The target was 5-carboxymethyl-2-hydroxymuconate Delta-isomerase from Photobacterium.

Target sequence: MPHCIVEYAKDLETQIDLNELMTTTHFSIFSSGIFEEEDIKTRLVPYDIYRTGTTEKPFVHVTLRILPGRSEQQKDMLSEVLLHHIAAMFNSDIAISVEIEDINQQSYRKYVV

Starting nanobody, numbered sequentially along the chain: QVQLVETGGGLVQAGGSLRLSCAASGNSISKYSMGWYRQAPGKQRELVAAISPGGSTLYADSVQGRFTISRDNAKNAVYLQMNSLTPEDTAVYFCNAFGISTLRPPTVEDYWGQGTQVTVSS

A model of the two together, with the target as the first chain:
């Protein structure tokens, strides 16, 4: 049940199509081969105000939350593929980061109508 | 468009080794996640090994430690070294390339080879 949250600098909207960012991110997760596509939930969150170290270069930060039990190899593959495909969308100076987090399985609930 | 051709399959005694090769044409594989899948008679196709564009690898539990996937982007090829083979490894092995186009809008690219038979006798 992957939940993918893409936080990004709002000014990137002048450089790229947000649907492309969402699509690239979503299918990068699918390309790992360990999730069914219908289980992947991807969403974007813009930030109007931000700072990236000593500059104000734009950023993209991806948090992928997954149920526990995936191996370190699986997590390494996920983060590398996400970073690779997202970085390919840009040809300018940008801060991109990806992290994989386990969901607390005991407290996780899902309902689909 | 990418075309994938598997070679290196055949008959081998249990405990033996084989090396499968997947030659790609039509486009460079450098941007694709590459994988080996297998399908035994009456079973669903299952992932055996995958390798990302950056070289991260993933293996099915049943082959961990015995199989090694590698890629050579300069030769446009992907390999699967299979050691300590058992009859349970008998299957048709398929090469796969998966990626996302850089065109607008981005599209899923998913290419498969025709497969190569691996048979492990006891």
């Amino acid at each position: 049940m992957p939940h993918c949250i893409v936080e990004y600098a709002k000014d990137l909207e002048t450089q790229i199509d947000l649907n492309e960012l969402m699509t690239t991110t979503h299918f990068s997760i699918f390309s790992s081969g360990i999730f069914e596509e219908e289980d992947i939930k991807t969403r974007l969150v813009p930030y109007d105000i931000y700072r990236t170290g000593t500059t104000e270069k734009p950023f993209v930060h991806v948090t992928l939350r997954i149920l526990p039990g995936r191996s370190e190899q699986q997590k390494d593959m996920l983060s590398e593929v996400l970073l690779h495909h997202i970085a390919a969308m840009f040809n300018s100076d940008i801060a991109i980061s990806v992290e994989i987090e386990d969901i607390n399985q005991q407290s996780y609930r899902k309902y689909v109508v | 468009q990418v075309q994938l051709v598997e070679t290196g399959g055949g008959l081998v005694q249990a405990g033996g080794s084989l090396r499968l090769s997947c030659a790609a044409s039509g486009n460079s594989i450098s941007k694709y996640s590459m994988g080996w899948y297998r399908q035994a008679p009456g079973k669903q196709r299952e992932l055996v090994a995958a390798i990302s564009p950056g070289g991260s690898t993933l293996y099915a539990d049943s082959v961990q430690g015995r199989f090694t996937i590698s890629r050579d982007n300069a030769k446009n090829a992907v390999y699967l070294q299979m050691n300590s083979l058992t009859p349970e490894d008998t299957a048709v092995y398929f090469c796969n390339a998966f990626g996302i186009s850089t065109l607008r809008p981005p599209t899923v690219e998913d290419y498969w080879g025709q497969g190569t038979q691996v048979t492990v006798s006891s």

All structures and outcomes here were computed, and none was measured in an experiment.

The first round made the mutation S56I, which was predicted to leave the complex about as stable as before. In the binder's CDR2, Ser56 had hydrogen-bonded to the target's Asp76 and Glu80 and rested against Met77. Isoleucine gave up the hydrogen bonds but packed against the same residues, while binder Pro106 lost contact with target Thr23. Added packing may have roughly repaid the lost polar interactions. The starting design remained the running best.

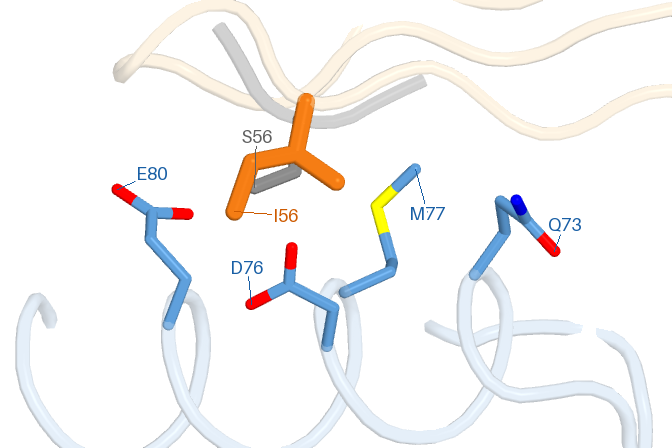
S56I beside target Asp76, Met77 and Glu80, with the old side chain gray, the new one orange and target residues blue. Here and below, any dashes link polar atoms that lie close in one sampled model; some don't hold up in repeat predictions, and the text doesn't count them.

What S33R, S56V and L58N did together in round 2 was reduce predicted binding. Binder Ser33, in CDR1, had only grazed target Met77 and Val81, while binder Ser56 had bonded to the target's acidic pair and binder Leu58 had leaned on target Gln74. The variant could not be placed reliably, so its contacts were unknown. A bulky arginine and the loss of the Ser56 hydroxyl were both possible causes, and the set was dropped.

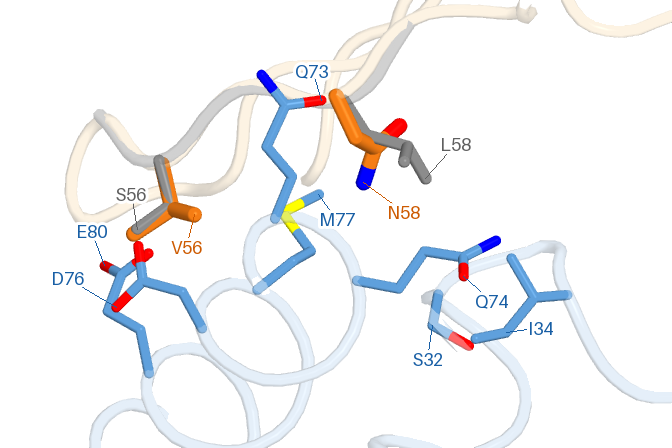
S56V and L58N laid onto the earlier design's pose, near target Gln74, Asp76, Met77 and Glu80.

Swapped into the running best in round 3, G54V, F98R and R104F impaired modelled binding. The backbone of binder Gly54 had hydrogen-bonded to target Glu80. In CDR3, Phe98 had lain against target Phe30 and Ser31, and Arg104 had formed a salt bridge with target Glu20. With these separate sites altered at once, no dependable pose emerged and no single mutation could be blamed. None was kept.

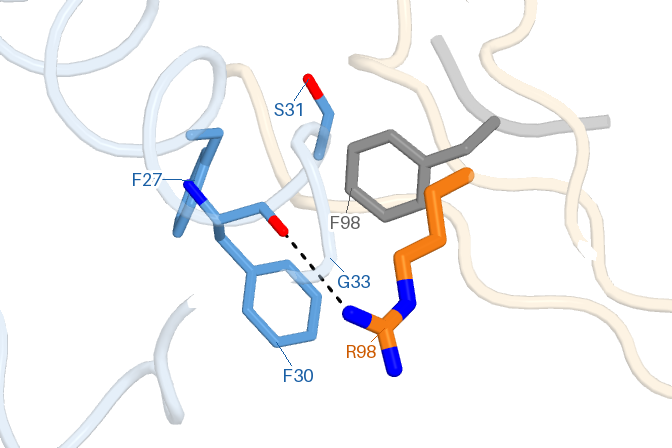
F98R near target Phe27, Phe30, Ser31 and Gly33.

For S52G, P53L and S56G in round 4, predicted affinity was compromised. Binder Ser52, like Ser56, had touched target Met77 and hydrogen-bonded to Glu80, and binder Pro53 had sat against target His84. The variant's position on the target was uncertain. Removing both hydroxyls and a rigid proline may have left CDR2 more flexible and less able to engage the acidic side chains. The running best stayed as it was.

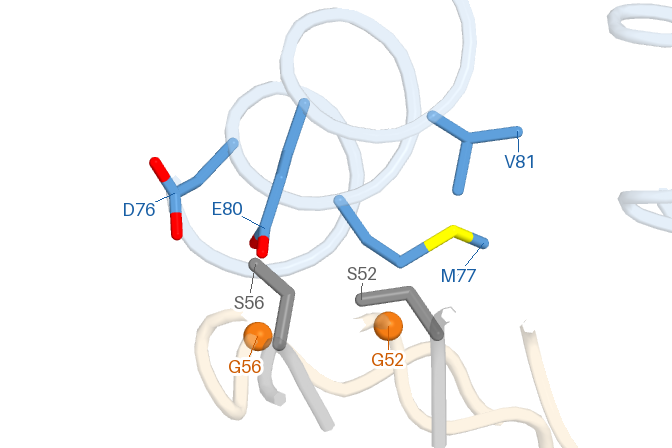
S56G and S52G beside target Asp76, Met77, Glu80 and Val81.

The round 5 variant, carrying S56P, L58F and F98N, was expected to bind the target worse. It replaced the binder's hydrogen-bonding Ser56, its leucine on target Gln74 and its aromatic ring on target Phe30 and Ser31. Proline could have distorted CDR2, and asparagine offered less packing surface than phenylalanine, but without a trustworthy pose these remained guesses. The variant was set aside.

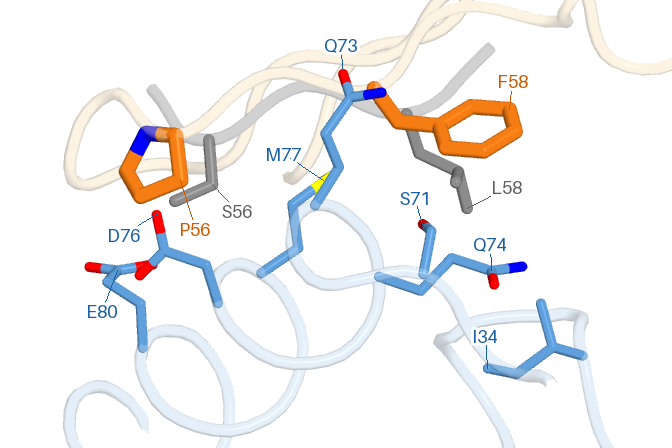
S56P and L58F near target Gln73, Gln74, Asp76, Met77 and Glu80.

The bottom line on S56I, L58I and I100V in round 6 was improved predicted binding. Binder Ile56 again covered target Asp76, Met77 and Glu80. Where binder Leu58 had reached only target Gln74, isoleucine also met Ile34, Gln73 and Met77. In CDR3, the smaller Val100 kept target Thr24 and exchanged Phe27 for His85.

Since S56I alone had been neutral, the gain probably involved position 58, position 100 or the combination. Neighbouring isoleucines plausibly suited the nonpolar methionine and the carbon stems of the polar side chains around it. All three mutations entered the running best.

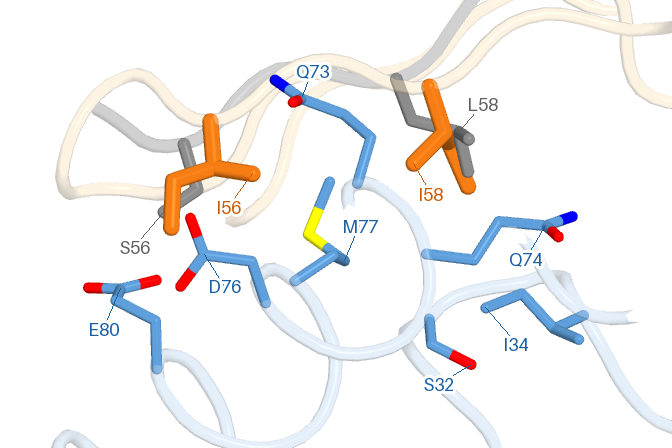
S56I and L58I with target Ile34, Gln73, Gln74, Asp76, Met77 and Glu80.

In round 7, the outcome of F98R alone was a large predicted stabilization of the complex. Like the phenylalanine before it, binder Arg98 packed against target Phe30 and Ser31, but it added a hydrogen bond to the Phe30 backbone. Binder Val100 also gained contact with target Ser28. Arginine seemed to fit because its long stem preserved packing while its tip supplied a donor that phenylalanine lacked. F98R was carried forward, which showed that a mutation from a losing set, as in round 3, could help in different company.

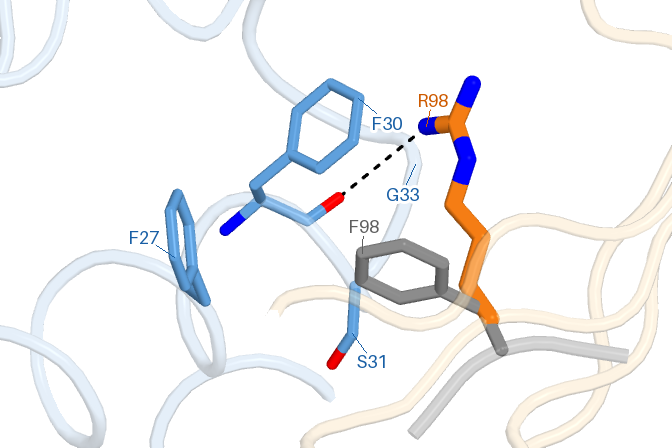
F98R beside target Phe27, Phe30, Ser31 and Gly33.

The net effect of P53E, T102R and R104A in round 8 was to reduce computed binding. Binder Pro53 had rested on target His84, whereas glutamate brought a negative charge close to target Glu80. In CDR3, Arg102 only brushed target Alanine 88, where threonine had made no lasting contact, and Ala104 gave up most of arginine's contact with target Glu20. Binder Val100 also lost target Ser28. Charge repulsion and lost packing were both plausible costs, though the round did not separate them. The set was discarded.

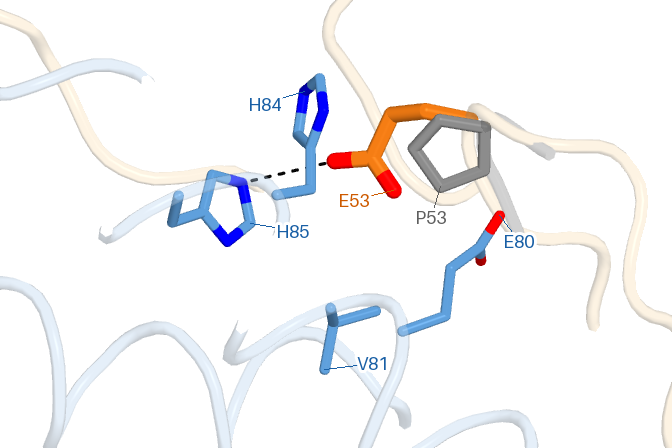
P53E near target Glu80, Val81, His84 and His85.

Introduced into the running best in round 9, S52T severely impaired predicted binding. Threonine kept serine's contact with target Met77 and its hydrogen bond to Glu80, and added packing on that glutamate. Elsewhere, binder Ile58 lost target Ile34, and binder Arg98 stopped packing against target Phe30. The extra methyl group may have shifted how this particular design sat, but the local contacts did not explain so large a drop. Ser52 was retained.

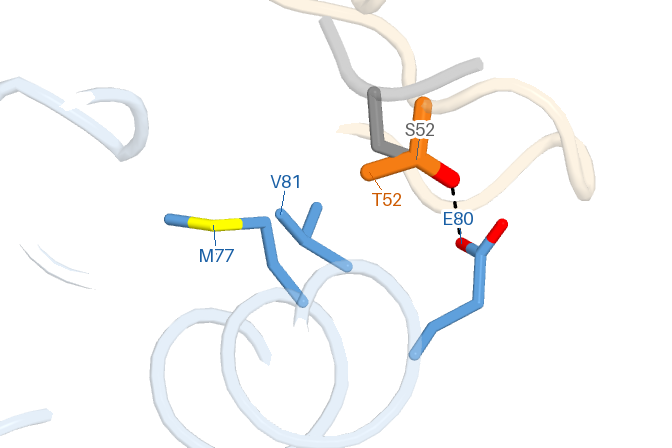
S52T beside target Met77, Glu80 and Val81.

With S52D, P53L and I56L in round 10, modelled affinity was badly compromised. Binder residue 52 left target Met77 and Glu80 to hydrogen-bond with His85, and binder residue 53 lost His84 without finding another steady partner. Binder Leu56 lay on target Glu80 and His84, away from Asp76 and Met77.

The binder also lost its Gly54 backbone bond to target Glu80 and its Val100 contact with target Ser28, although its Asp110 gained target Phe30. An aspartate facing Glu80 may have pushed CDR2 along the helix, but that mutation was never tested alone. Nothing was carried forward.

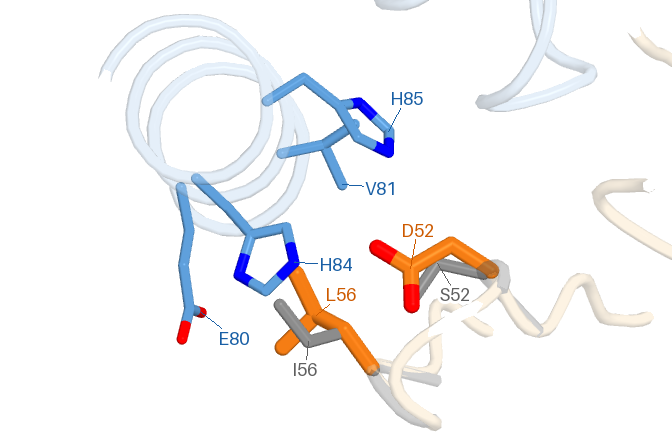
I56L and S52D near target Glu80, Val81, His84 and His85, with the old binder laid onto the new pose.

The G54V variant of round 11 was predicted to bind the target less well. The backbone hydrogen bond from binder Gly54 to target Glu80 gave way to simple packing by valine. Glycine can adopt backbone angles that a branched residue resists, so it probably helped the loop present its backbone to the carboxylate. Gly54 stayed.

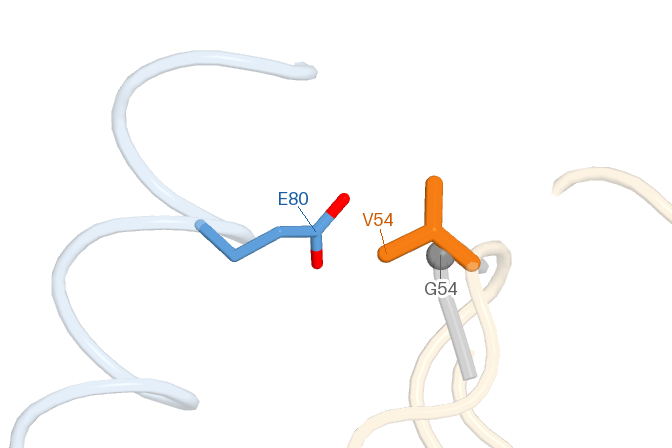
G54V next to target Glu80.

Round 12 came down to T107Y, which left predicted binding essentially unaffected. Threonine at this CDR3 position had scarcely reached target Phe27, and tyrosine did no more. A larger ring apparently offered little without close contact, and the running best was unchanged.

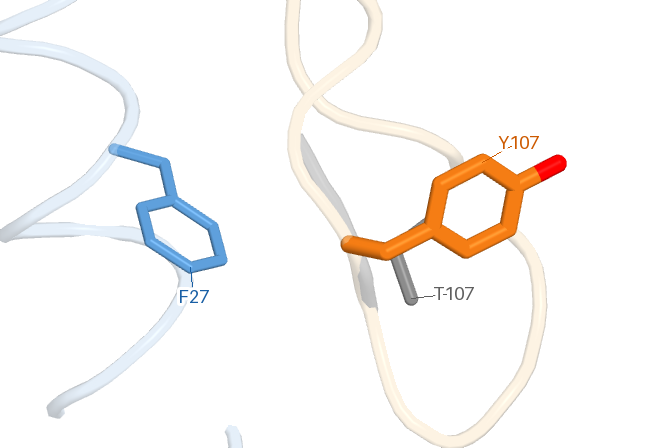
T107Y next to target Phe27.

The outcome of S33L, T107Y and D110N in round 13 was a more stable modelled complex. Binder Ser33 had only skimmed target Ser31 and Val81, whereas leucine packed against target Ser32 and Met77. Binder Tyr107 stayed marginal at target Phe27, and binder residue 110 went from a faint touch on target Phe30 to no consistent contact. The binder's Ser52, Pro53 and Ile58 lost packing on target Met77, His84 and Ile34, respectively.

Leucine filling space beside the methionine was the most visible explanation, especially as T107Y alone had been neutral. Removing the charge at position 110 could also have contributed. All three mutations joined the running best.

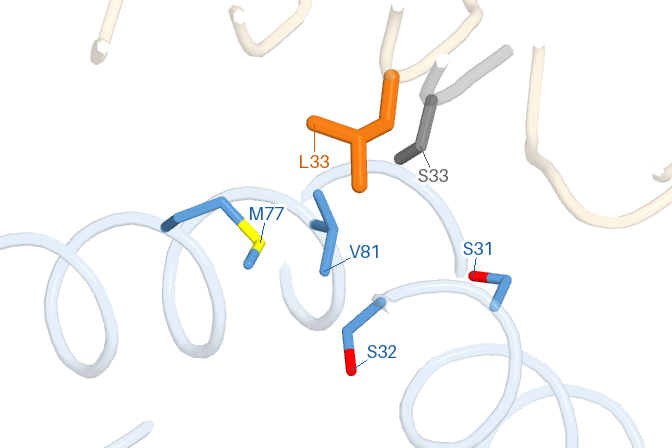
S33L with target Ser31, Ser32, Met77 and Val81.

What K31H, T102W and V108P did in round 14, basically, was leave predicted binding as it was. In CDR1, His31 packed against target His84 in place of the backbone hydrogen bond made by Lys31. Binder Trp102 made fuller contact with target Ala88 than threonine had, and binder Pro108 covered target Phe27 and Phe30 as valine had. Binder Pro53 also regained His84. The extra packing may simply have offset the lost bond, and the mutations were not adopted.

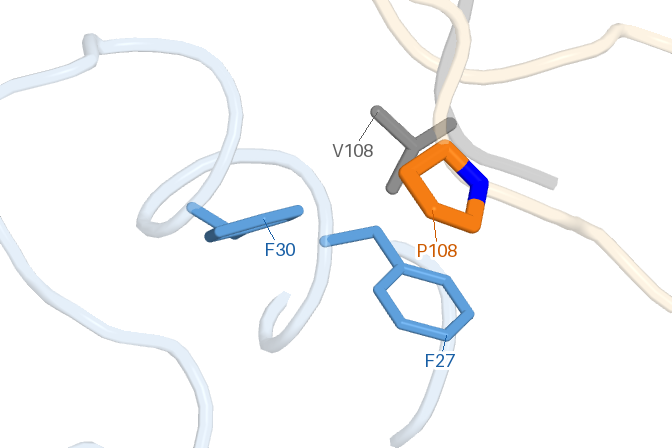
V108P beside target Phe27 and Phe30.

Swapped into the newer running best in round 15, S52T did not appreciably alter computed binding. Threonine preserved the hydrogen bond to target Glu80 and added packing on Met77 and Glu80. Binder Val100 gained a backbone hydrogen bond to target His85, while binder Ile56 lost target Met77. The contrast with round 9 suggested that the cost of the methyl group depended on the surrounding binder sequence. Serine was kept.

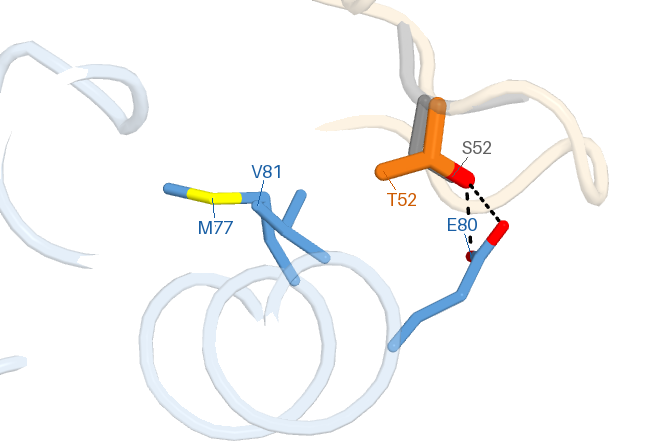
S52T near target Met77, Glu80 and Val81.

For I58L, R98F and V100I in round 16, predicted affinity was severely compromised. These mutations restored the starting residues. Binder Ile58 had packed against target Gln73, Gln74 and Met77, binder Arg98 against target Ser31, and binder Val100 against target Thr24, Phe27, Ser28 and His85. No reliable pose was found for the variant. The loss agreed with the gains of rounds 6 and 7, although it could not be divided among the reversions. They were rejected.

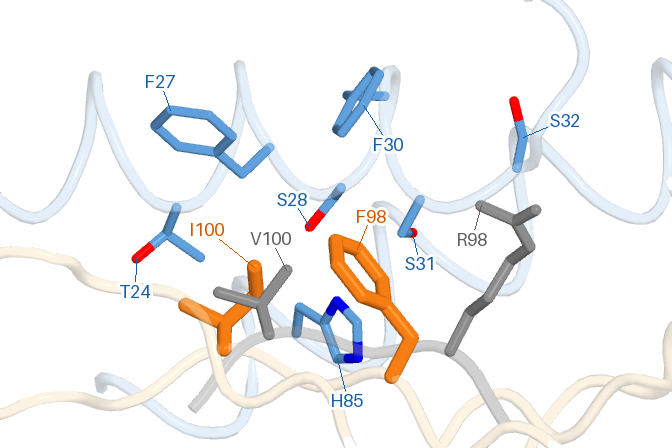
V100I and R98F near target Thr24, Phe27, Ser28, Phe30, Ser31 and His85.

The L33E, G54N and I56V variant of round 17 was expected to bind far worse. Binder residue 33 left target Ser32 and Met77 for Val81 and His85, hydrogen-bonding to the histidine. Binder Asn54 kept the backbone bond to target Glu80 and added further bonding and packing there, and binder Val56 touched the same residues as isoleucine. The binder's Ser52 and Pro53 regained target Met77 and His84, but its Val100 and Pro106 lost target Ser28 and Thr23.

These contacts did not readily account for the size of the loss. One possibility was that partly burying a glutamate in place of leucine cost more than the new hydrogen bonds returned. The variant was dropped.

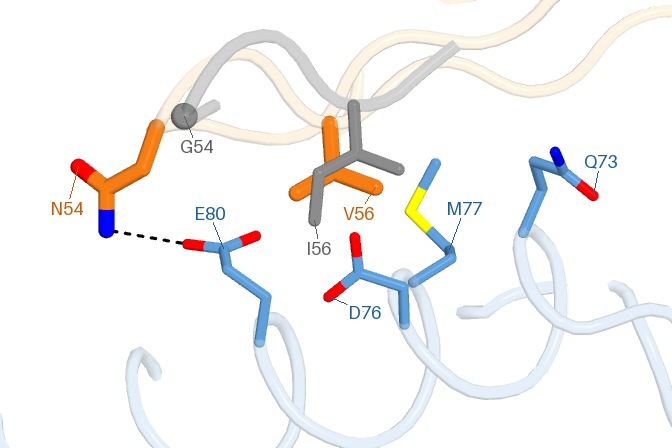
I56V and G54N beside target Gln73, Asp76, Met77 and Glu80.

The best design overall was the one from round 13, carrying S33L, S56I, L58I, F98R, I100V, T107Y and D110N. It was predicted to bind far better than the starting nanobody, and its interface was modelled with confidence.

Final sequence: QVQLVETGGGLVQAGGSLRLSCAASGNSISKYLMGWYRQAPGKQRELVAAISPGGITIYADSVQGRFTISRDNAKNAVYLQMNSLTPEDTAVYFCNARGVSTLRPPYVENYWGQGTQVTVSS

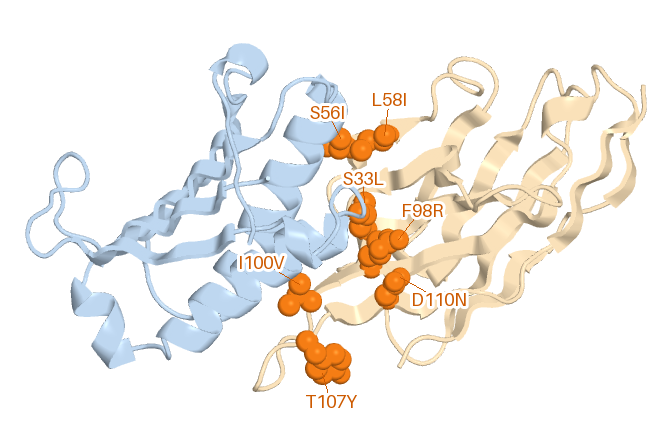
The whole final complex, with the target pale blue, the binder pale orange and side chains that differ from the start as orange spheres.

The predictions favored a binder that surrounded target Met77 with aliphatic side chains, namely Leu33, Ile56 and Ile58, although these were adopted in groups and their separate shares remained uncertain. Beside that patch, target Glu80 was best served by hydrogen bonds from the binder's small Ser52 and the backbone of Gly54. The backbone bond from binder Lys31 to target His84 extended this polar edge.

In CDR3, the clearest single preference was for arginine at position 98, next to target Phe30 and Ser31. The favored design also placed a compact Val100 among target Thr24, Phe27, Ser28 and His85, and a small nonpolar residue at 108 against target Phe27 and Phe30. Binder Arg104 supplied a positive charge for target Glu20, with binder Pro106 packed alongside.

The predictions argued against valine at binder position 54 and, less directly, against acidic residues at 33, 52 and 53 or removal of Arg104. Threonine at 52 was neutral at best, and larger side chains at the peripheral positions 102 and 107 showed no clear benefit.